# Building a Minibinder Against a DUF6933 Domain

One arginine gives this site its character. It sits on a strand, with greasy and small residues around it, and a binder that covers it has to satisfy its positive charge as well as pack against its long side chain. The target is a DUF6933 domain-containing protein from Oscillospiraceae. The binder is a minibinder of 92 residues. All structures and effects below come from a structure prediction model's view of the interface, and no experiment has confirmed them.

Target sequence: MELGLIFPLQRFLHQKPPPYGSEIGRYFCWDLHVIQLRGRNCLLAVQCHSRYAFVRFDVPGLLWADLPGLFRAGLTDSLTAAGFGPAKIEAYLQTAGEVRLTRTHGRREVAFLNRAWEDVLALDTCLDASGRKRNNPWPI

Starting design: NYILGIQYIGGKRKISFAKPKNLEESYKAVKFVVEKMEKEFKDDDDEVGREVKRMVKELKDLMEENEDKDEEFIKKLEKKAQKIVKFVRENN

Computed backbone of the complex, before any changes:
């Protein structure tokens, strides 16, 4: 499985620039972002093949230390809520294999990230605020 | 606290919603930090390596002592694990 890190996420994680992705097929490739919603850090992930996206709002700081674990938990929870069976989710994760951190998978895939971010912003305006400040100046 | 899923189907968007299992995920993240630091610093005997090993041993011993993994206990573990991560980042 490849997790492509957009530059803001690389900086947020204090990561060295990761290698370019390999030819493992887009079904096992994801591009990830850290975005700000109401001043809180959120994981945004988009599958390079289908454009399926998930966002995890207000990620606890320590969870970023295990990005592969954070990603797998968020994917599992979001797919379960979407009606996917646990056996199918497990088979996908097993087939996808060990996580490699890479650069993003292209301009088209980065456009998917940006579109998903816009959609999340629109949806978040309809959700109850938890009382956290929303004036965090973090750039895109 | 939530997780949203978005499916893009024929110009439509299907939305799903989940609640994350924060306590379980936090405990797993603490375990991950302990295991990672034990592996990375096992052969390091300089001042930084010794301090990392000391903090990791203290955290590991604490995790093994408690049978009731309530929210207050897990938050204590998180705080200690974050100190280790910060120390490594600042000294490497």
């Amino acid at each position: 499985m490849e997790l492509g890190l957009i530059f803001p996420l690389q900086r947020f994680l204090h990561q060295k620039p990761p290698p370019y992705g390999s030819e493992i097929g887009r079904y096992f490739c994801w591009d990830l972002h850290v975005i700000q919603l109401r001043g809180r850090n959120c994981l945004l992930a988009v599958q390079c093949h289908s454009r399926y996206a998930f966002v995890r709002f207000d990620v606890p700081g320590l969870l970023w230390a295990d990005l592969p674990g954070l990603f797998r938990a968020g994917l599992t929870d979001s797919l379960t809520a979407a009606g996917f069976g646990p056996a199918k989710i497990e088979a996908y994760l097993q087939t996808a294999g060990e996580v490699r951190l890479t650069r993003t998978h292209g301009r088209r895939e980065v456009a998917f990230l940006n579109r998903a971010w816009e959609d999340v912003l629109a949806l978040d305006t309809c959700l109850d605020a938890s009382g956290r400040k929303r004036n965090n100046p973090w750039p895109i | 606290n939530y997780i949203l899923g978005i499916q893009y189907i024929g110009g439509k968007r299907k939305i799903s919603f989940a609640k994350p299992k924060n306590l379980e995920e936090s405990y797993k993240a603490v375990k991950f930090v302990v295991e990672k630091m034990e592996k990375e610093f096992k052969d390091d005997d300089d001042e930084v390596g010794r301090e990392v090993k000391r903090m990791v041993k203290e955290l590991k011993d604490l995790m093994e002592e408690n049978e009731d993994k309530d929210e207050e206990f897990i938050k204590k573990l998180e705080k200690k694990a974050q100190k280790i991560v910060k120390f490594v980042r600042e000294n490497n």

The arginine is the target's Arg56. In the starting design, the binder's Glu25 forms a salt bridge with it, Asn22 hydrogen-bonds to it, and Ile3 and Pro20 pack against it. Around this center are three more areas of contact. The binder's first strand pairs with the target strand through backbone hydrogen bonds from Tyr2, Leu4 and Ile6 to the target's Phe57, Val55 and Ala53. Binder residues Tyr8 and Arg13 both engage the target's Asp119. Helices 1 and 3 of the binder close over the target's Leu62.

Each round tests one or more substitutions on the template, the best design so far.

## Round 1: Y8N

Substitution Y8N replaces a strand 1 tyrosine with asparagine, and predicted affinity falls. In the template, Tyr8 packs on the target's Arg51 and Asp119 and hydrogen-bonds to Asp119. Asn8 keeps only a faint touch on Arg51. New packing by the binder's Ile6 on Leu123 and Phe17 on Leu127 does not make up for this. Asparagine is polar but probably too short to do tyrosine's job. The template stays as it was.

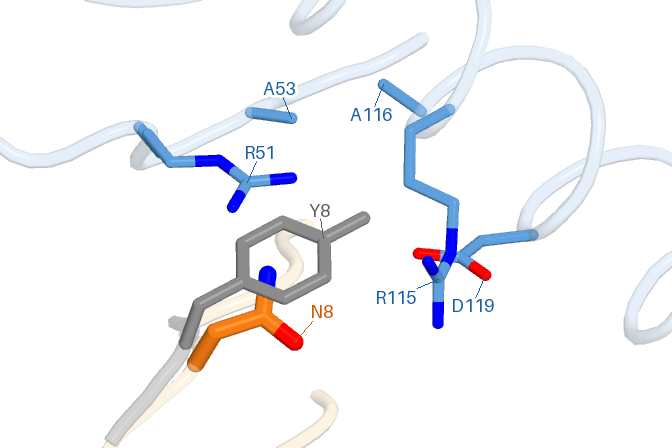
Y8N near the target's Arg51 and Asp119, with the old side chain in gray, the new one in orange and the target's residues in blue. These views use one predicted model apiece and draw its polar contacts as dashes; the text goes by what most predictions agree on, which may be fewer bonds.

## Round 2: I3R

Substitution I3R puts arginine at a strand 1 position, and predicted binding is far weaker. Ile3 packs on the target's Arg56, Asp77 and Ser78. With Arg3, the model finds no placement of the binder it trusts, so there are no new contacts to read. A likely reason is that a long, charged side chain replaces a compact, greasy one. The template is unchanged.

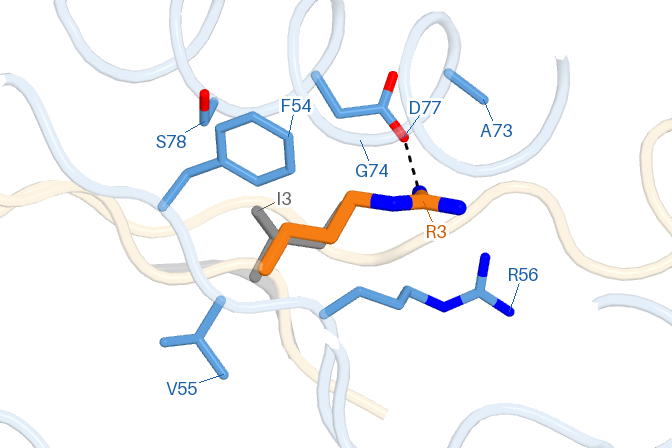
I3R beside the target's Arg56, Asp77 and Ser78.

## Round 3: L4F + P20E

Substitutions L4F and P20E fall in strand 1 and in the loop before helix 1; together they send computed binding sharply down. Leu4 packs on the target's Val55 and Leu123, and its backbone hydrogen-bonds with Val55. Pro20 packs on Arg56. The model no longer settles on a reliable pose. Phenylalanine may be too bulky for leucine's place, but the pair was not separated, so neither change can be blamed alone. The template carries on.

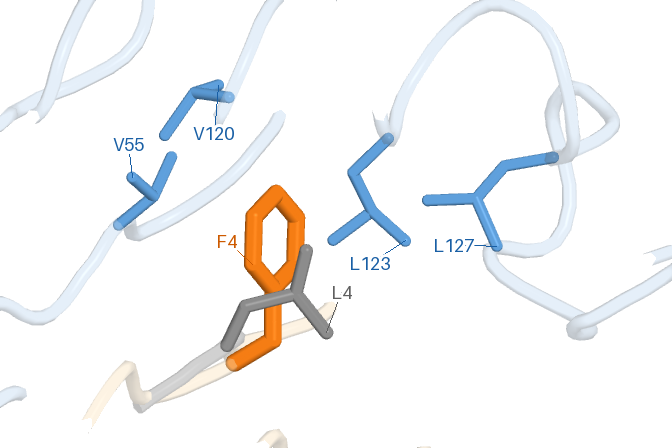
L4F near the target's Val55 and Leu123.

## Round 4: E78P

Substitution E78P places proline within helix 3, and predicted affinity falls steeply. Glu78 packs on the target's Leu62; the variant has no dependable pose. Proline disrupts helices, so the damage may be to the binder's own shape more than to this single contact. The template remains in place.

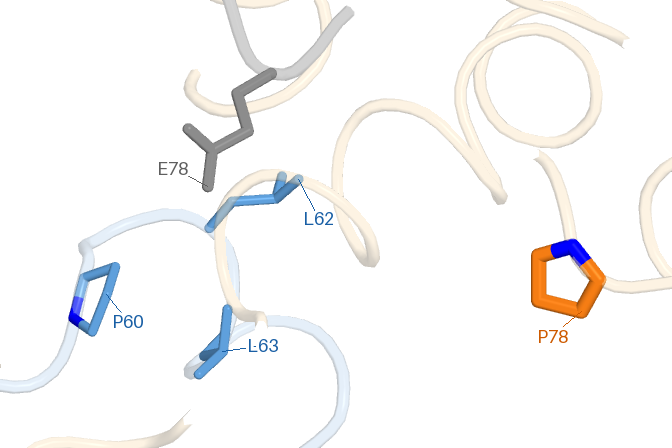
E78P near the target's Leu62 and Leu63, with the variant laid onto the earlier design's pose.

## Round 5: R13A + F32Y

Substitutions R13A, in strand 2, and F32Y, in helix 1, are made together, and predicted binding is weaker. Arg13 forms a salt bridge with the target's Asp119, despite having the like-charged Arg115 nearby. Ala13 has no steady contact with the target. Tyr32 still packs on Asp66 but loses Ala65, and the binder's Glu25 no longer packs on Ala73. The lost salt bridge is a plausible cause, though the two changes are not isolated. The template is kept.

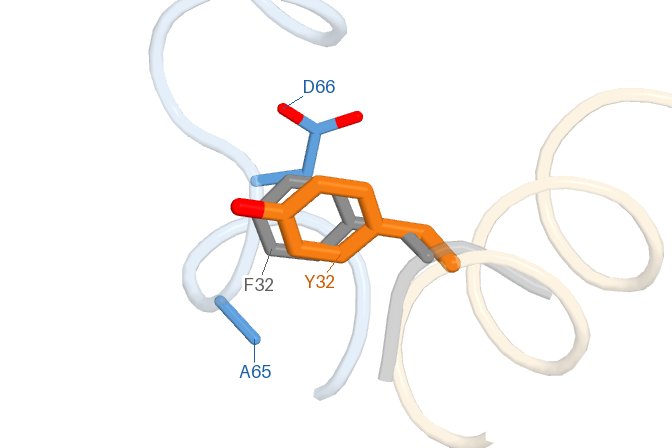
F32Y near the target's Ala65 and Asp66.

## Round 6: Y2V

Substitution Y2V trades a loop tyrosine for valine, and computed binding holds level. Tyr2 packs on the target's Phe57 and Leu127 and hydrogen-bonds to Asp124. Val2 gives up Leu127 and Asp124, gains packing on Trp138, and keeps both its packing on Phe57 and the backbone hydrogen bond there. Nearby, Ile3 gains Phe54 while Leu4 loses its packing on Val55. The backbone bond does not depend on the side chain, which may be why the swap costs so little. With no gain, the template stays.

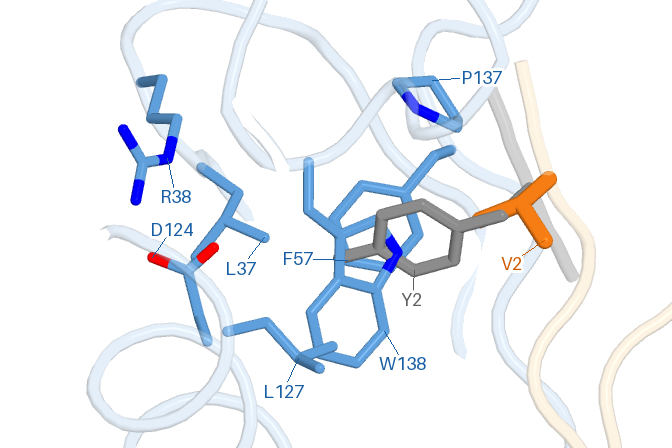
Y2V near the target's Phe57, Asp124, Leu127 and Trp138.

## Round 7: Y8M

Substitution Y8M returns to the strand 1 tyrosine, this time with methionine, and predicted affinity drops a long way. Tyr8's packing on the target's Arg51 and Asp119, and its hydrogen bond to Asp119, have no trusted replacement, because the pose itself becomes uncertain. Methionine has bulk but cannot supply that hydrogen bond. The template is not replaced.

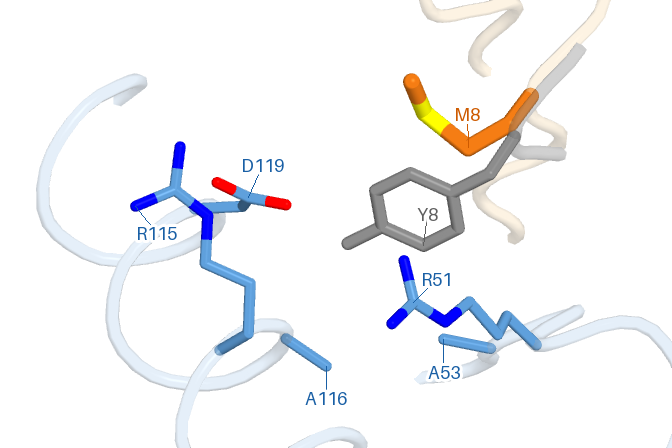
Y8M near the target's Arg51 and Asp119.

## Round 8: Q7F

Substitution Q7F introduces an aromatic ring in strand 1, and predicted binding is much weaker. Gln7 packs on the target's Tyr52. Phe7 keeps that contact and adds Ala82 and Phe84, while the binder's Glu25 loses its packing on Ala73. More contact here comes with a worse prediction, and the contacts do not explain why. The template stands.

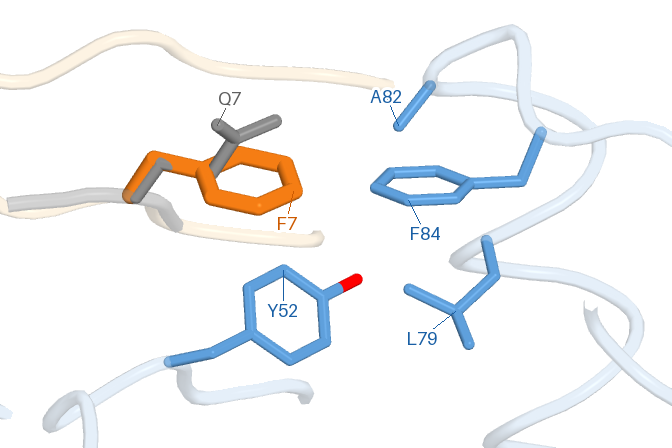
Q7F near the target's Tyr52, Ala82 and Phe84.

## Round 9: R13N

Substitution R13N changes the strand 2 arginine alone, and computed binding goes down by a large margin. Arg13's salt bridge with the target's Asp119 has no counterpart, since the variant lacks a confident pose. Asparagine is polar but uncharged, so it cannot pair with Asp119 as arginine does. Why it fares worse than the alanine of the earlier pair is unclear. The template is retained.

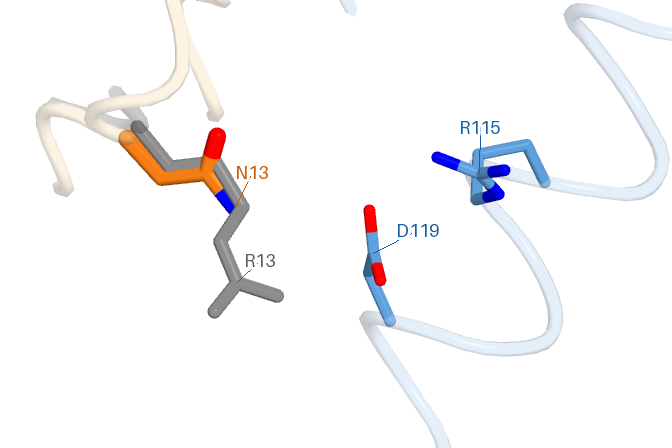
R13N near the target's Arg115 and Asp119.

## Round 10: R13E + R89K

Substitutions R13E, in strand 2, and R89K, in helix 3, are combined, and predicted affinity falls heavily. Arg13 bridges to the target's Asp119, and Arg89 packs on His14. Neither contact can be traced in the variant, whose placement is unreliable. Glutamate would set negative charge against the negative Asp119, a likely source of trouble, but R89K is not tested separately. The template does not change.

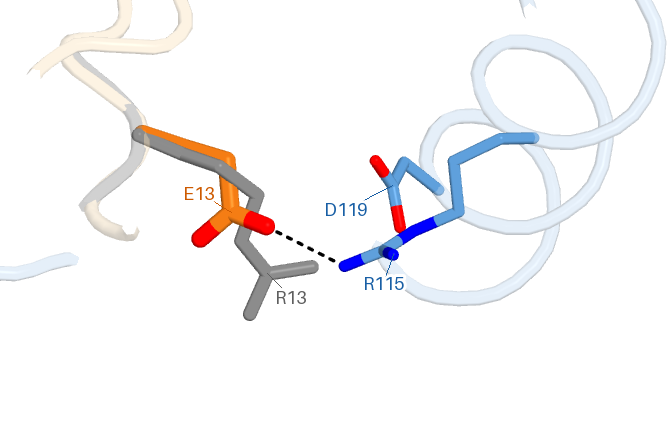
R13E near the target's Arg115 and Asp119.

## Round 11: K21E + A81W

Substitutions K21E, in the loop before helix 1, and A81W, in helix 3, enter together, and predicted binding is far weaker. Lys21 only grazes the target's Asp77, and Glu21 makes no steady contact. Trp81 still packs on Leu62, as Ala81 did, but its neighbor Gln82 loses that residue. Ile3 gains Phe54. Tryptophan may crowd the helix 3 contact, though the shared result cannot be assigned to either change. The template is left alone.

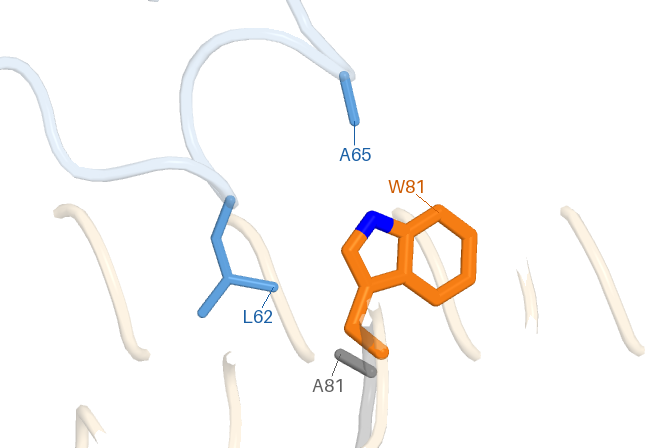
A81W near the target's Leu62 and Ala65, with the old binder laid onto the new pose.

## Round 12: V30A

Substitution V30A trims a helix 1 side chain, and predicted affinity rises. Val30 packs on the target's Leu62, whereas Ala30 hardly reaches it. Elsewhere, the binder's Phe17 gains Trp138 and Asn22 gains Pro60, while Glu25 loses Ala73 and Phe32 loses Ala65. The smaller side chain may let the helix settle better, though the mixed contacts do not prove it. V30A is carried forward into the template.

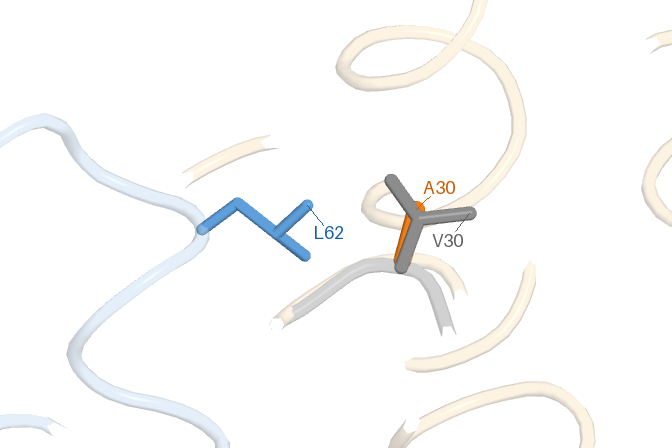
V30A near the target's Leu62.

## Round 13: E78K + A81F

Substitutions E78K and A81F both fall in helix 3, and computed binding goes down sharply. Glu78 and Ala81 each pack on the target's Leu62. Lys78 and Phe81 make no steady contact, Gln82 also leaves Leu62, and Leu4 loses Leu123. The larger Phe81 may push the helix away, but E78K could contribute as well. The template, with V30A, continues.

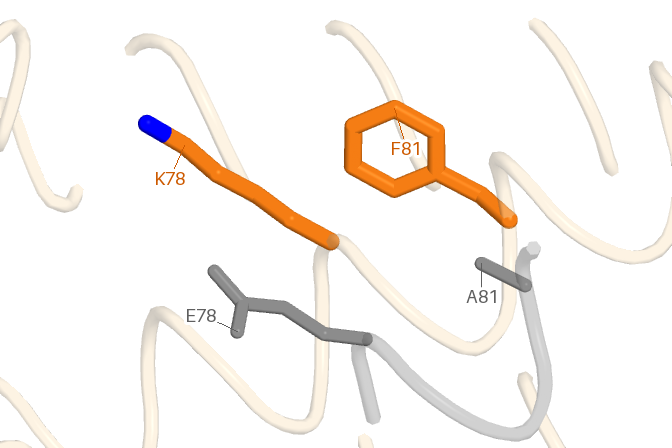
E78K and A81F in helix 3, with the old binder laid onto the new pose and no target residue close enough to be drawn.

## Round 14: I3K + Y8N

Substitutions I3K and Y8N alter two strand 1 positions at once, and predicted binding is much weaker. Ile3 packs on the target's Arg56, Asp77 and Ser78; Tyr8 packs on Arg51 and Asp119 and hydrogen-bonds to Asp119. No credible pose remains to show what replaces them. Lysine, like arginine before it, brings a long charged chain to a greasy position, but Y8N shares the result. The template is unaltered.

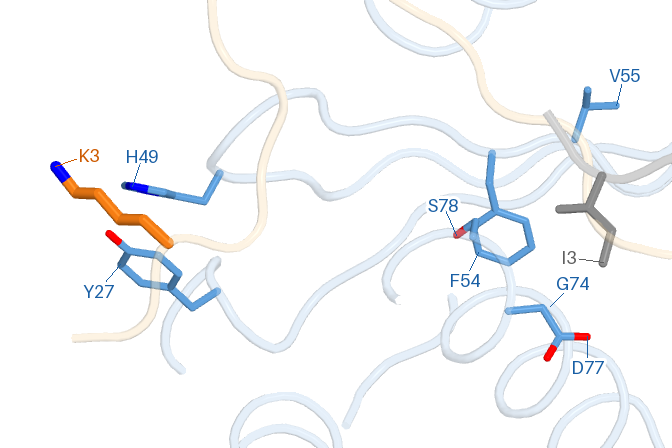
I3K near the target's Val55, Asp77 and Ser78, with the variant laid onto the earlier design's pose.

## Round 15: I3V

Substitution I3V shortens the strand 1 isoleucine slightly, and predicted affinity falls by a large amount. Val3 still packs on the target's Arg56, Asp77 and Ser78. The changes lie elsewhere: Leu4 and Phe17 lose Trp138 and Asn22 loses Pro60, while Arg13 gains Trp138 and Glu25 gains Ala73. Valine's smaller size may loosen the packing, but such a large effect is not explained by these contacts. The template holds.

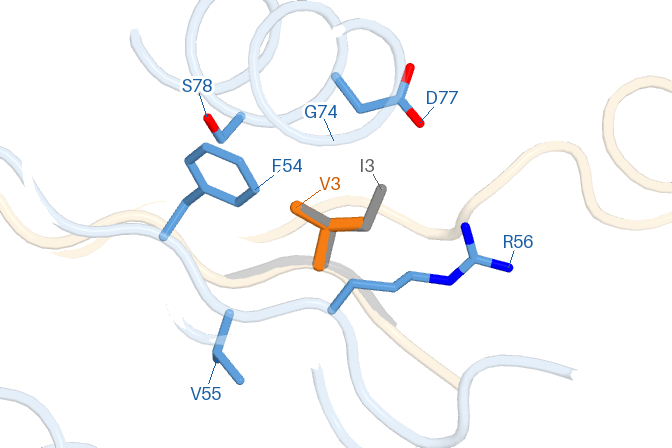
I3V near the target's Arg56, Asp77 and Ser78.

## Round 16: I15L + K28R

Substitutions I15L, in strand 2, and K28R, in helix 1, are paired, and predicted binding is stronger. Ile15 packs on the target's Leu123, while Leu15 packs on Trp138 instead. Lys28 has no steady contact; Arg28 lightly touches Gly69 and Ala73, and Glu25 packs on Ala73 again. The new greasy contact with Trp138 may help, but the pair is not separated. Both substitutions join V30A in the template.

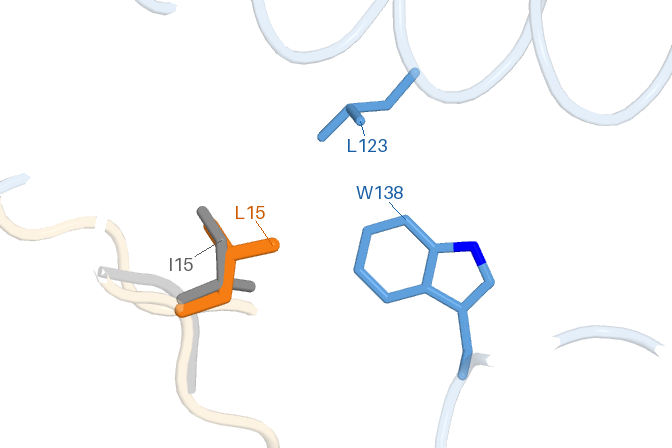
I15L near the target's Leu123 and Trp138.

## Round 17: Q82L

Substitution Q82L makes a helix 3 position greasy, and computed binding is essentially unchanged. Gln82 packs on the target's Leu62, and so does Leu82. Since the contact is the same, the polar end of glutamine probably matters little here. The template keeps Gln82.

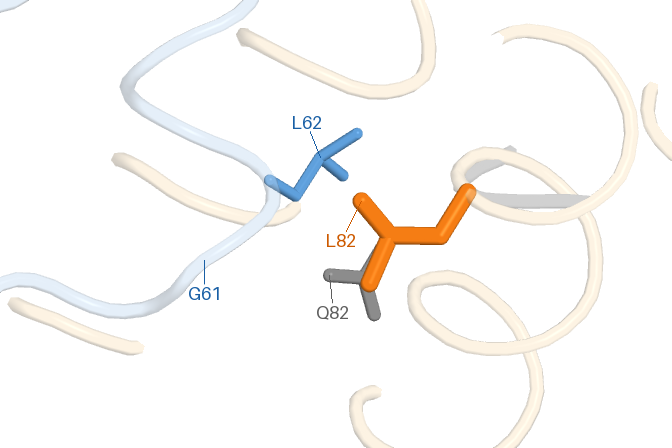
Q82L near the target's Gly61 and Leu62.

## Round 18: I3V + S26L

Substitutions I3V, in strand 1, and S26L, in helix 1, are made together, and predicted affinity stays about where it was. Val3 keeps the target's Arg56, Asp77 and Ser78 and adds Gly74. Ser26 only brushes Pro60, Leu62 and Leu63, while Leu26 packs on all three; Asn22 loses Pro60. The greasy Leu26 may offset a cost from Val3, but this pair cannot show it. The template is unchanged.

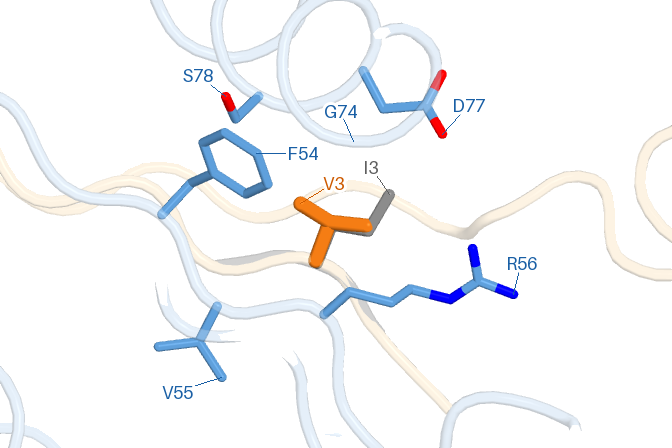
I3V near the target's Arg56, Gly74, Asp77 and Ser78.

## Round 19: I3V + P20T

Substitutions I3V, in strand 1, and P20T, in the loop before helix 1, are combined, and predicted binding is far weaker. Val3 keeps its template contacts and adds the target's Phe54 and Gly74, and Thr20 still packs on Arg56, as Pro20 did. Asn1 gains Asp58. Against this, Tyr2 loses its packing on Phe57, Leu4 its packing on Val55, and Lys21 its salt bridge with Asp77. Threonine may hold the loop less rigidly than proline, but the two changes remain entangled. The template stays.

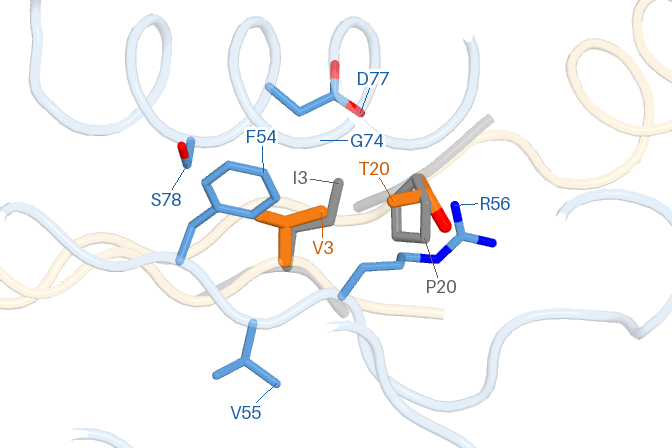
I3V, from the variant I3V + P20T, near the target's Phe54, Arg56, Gly74 and Asp77.

## The Final Design

The best design is the template from round 16, which carries V30A, I15L and K28R. Its predicted binding is far stronger than that of the starting design.

Final design: NYILGIQYIGGKRKLSFAKPKNLEESYRAAKFVVEKMEKEFKDDDDEVGREVKRMVKELKDLMEENEDKDEEFIKKLEKKAQKIVKFVRENN

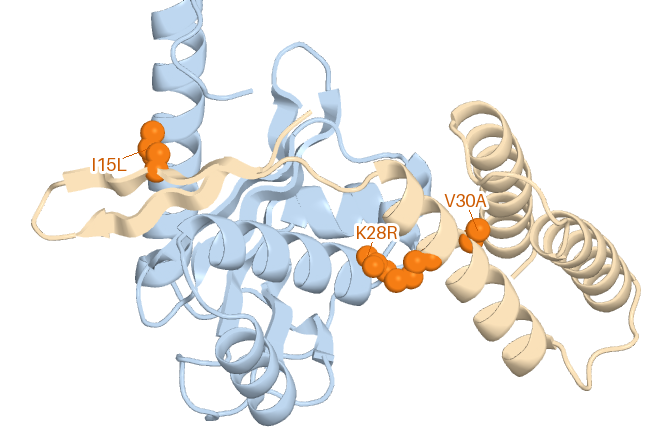
The whole final complex, with the target in pale blue, the binder in pale orange and the side chains that differ from the start as orange spheres.

## What This Target Wants From a Binder

The predictions favor a strand that pairs with the target's Ala53, Val55 and Phe57 through its backbone. At binder position 2 the side chain is flexible, since valine does as well as tyrosine. Position 3, against Arg56, Asp77 and Ser78, calls for a compact greasy residue. Isoleucine is the safest choice: valine alone is costly, though it is tolerated beside S26L in the later template. Arginine fails there, and lysine fails alongside Y8N.

The target's Asp119 wants tyrosine at position 8 and a positive charge at position 13. No substitute at either position holds up in the predictions. At position 7, glutamine is favored over phenylalanine, even though the ring makes more contacts.

Around the target's Leu62, small is better at position 30, where alanine improves the prediction by itself. Position 81 also seems to prefer alanine to large aromatics, though both of those tests included a second change. Position 82 accepts glutamine or leucine. Proline is to be avoided at position 78.

Leucine at 15 and arginine at 28 are favored as a pair, with their separate shares unknown. Proline at 20 looks worth keeping, but it was replaced only in combinations. Asn22 and Glu25, which meet the charge of Arg56, were never varied; their contacts alone suggest keeping them.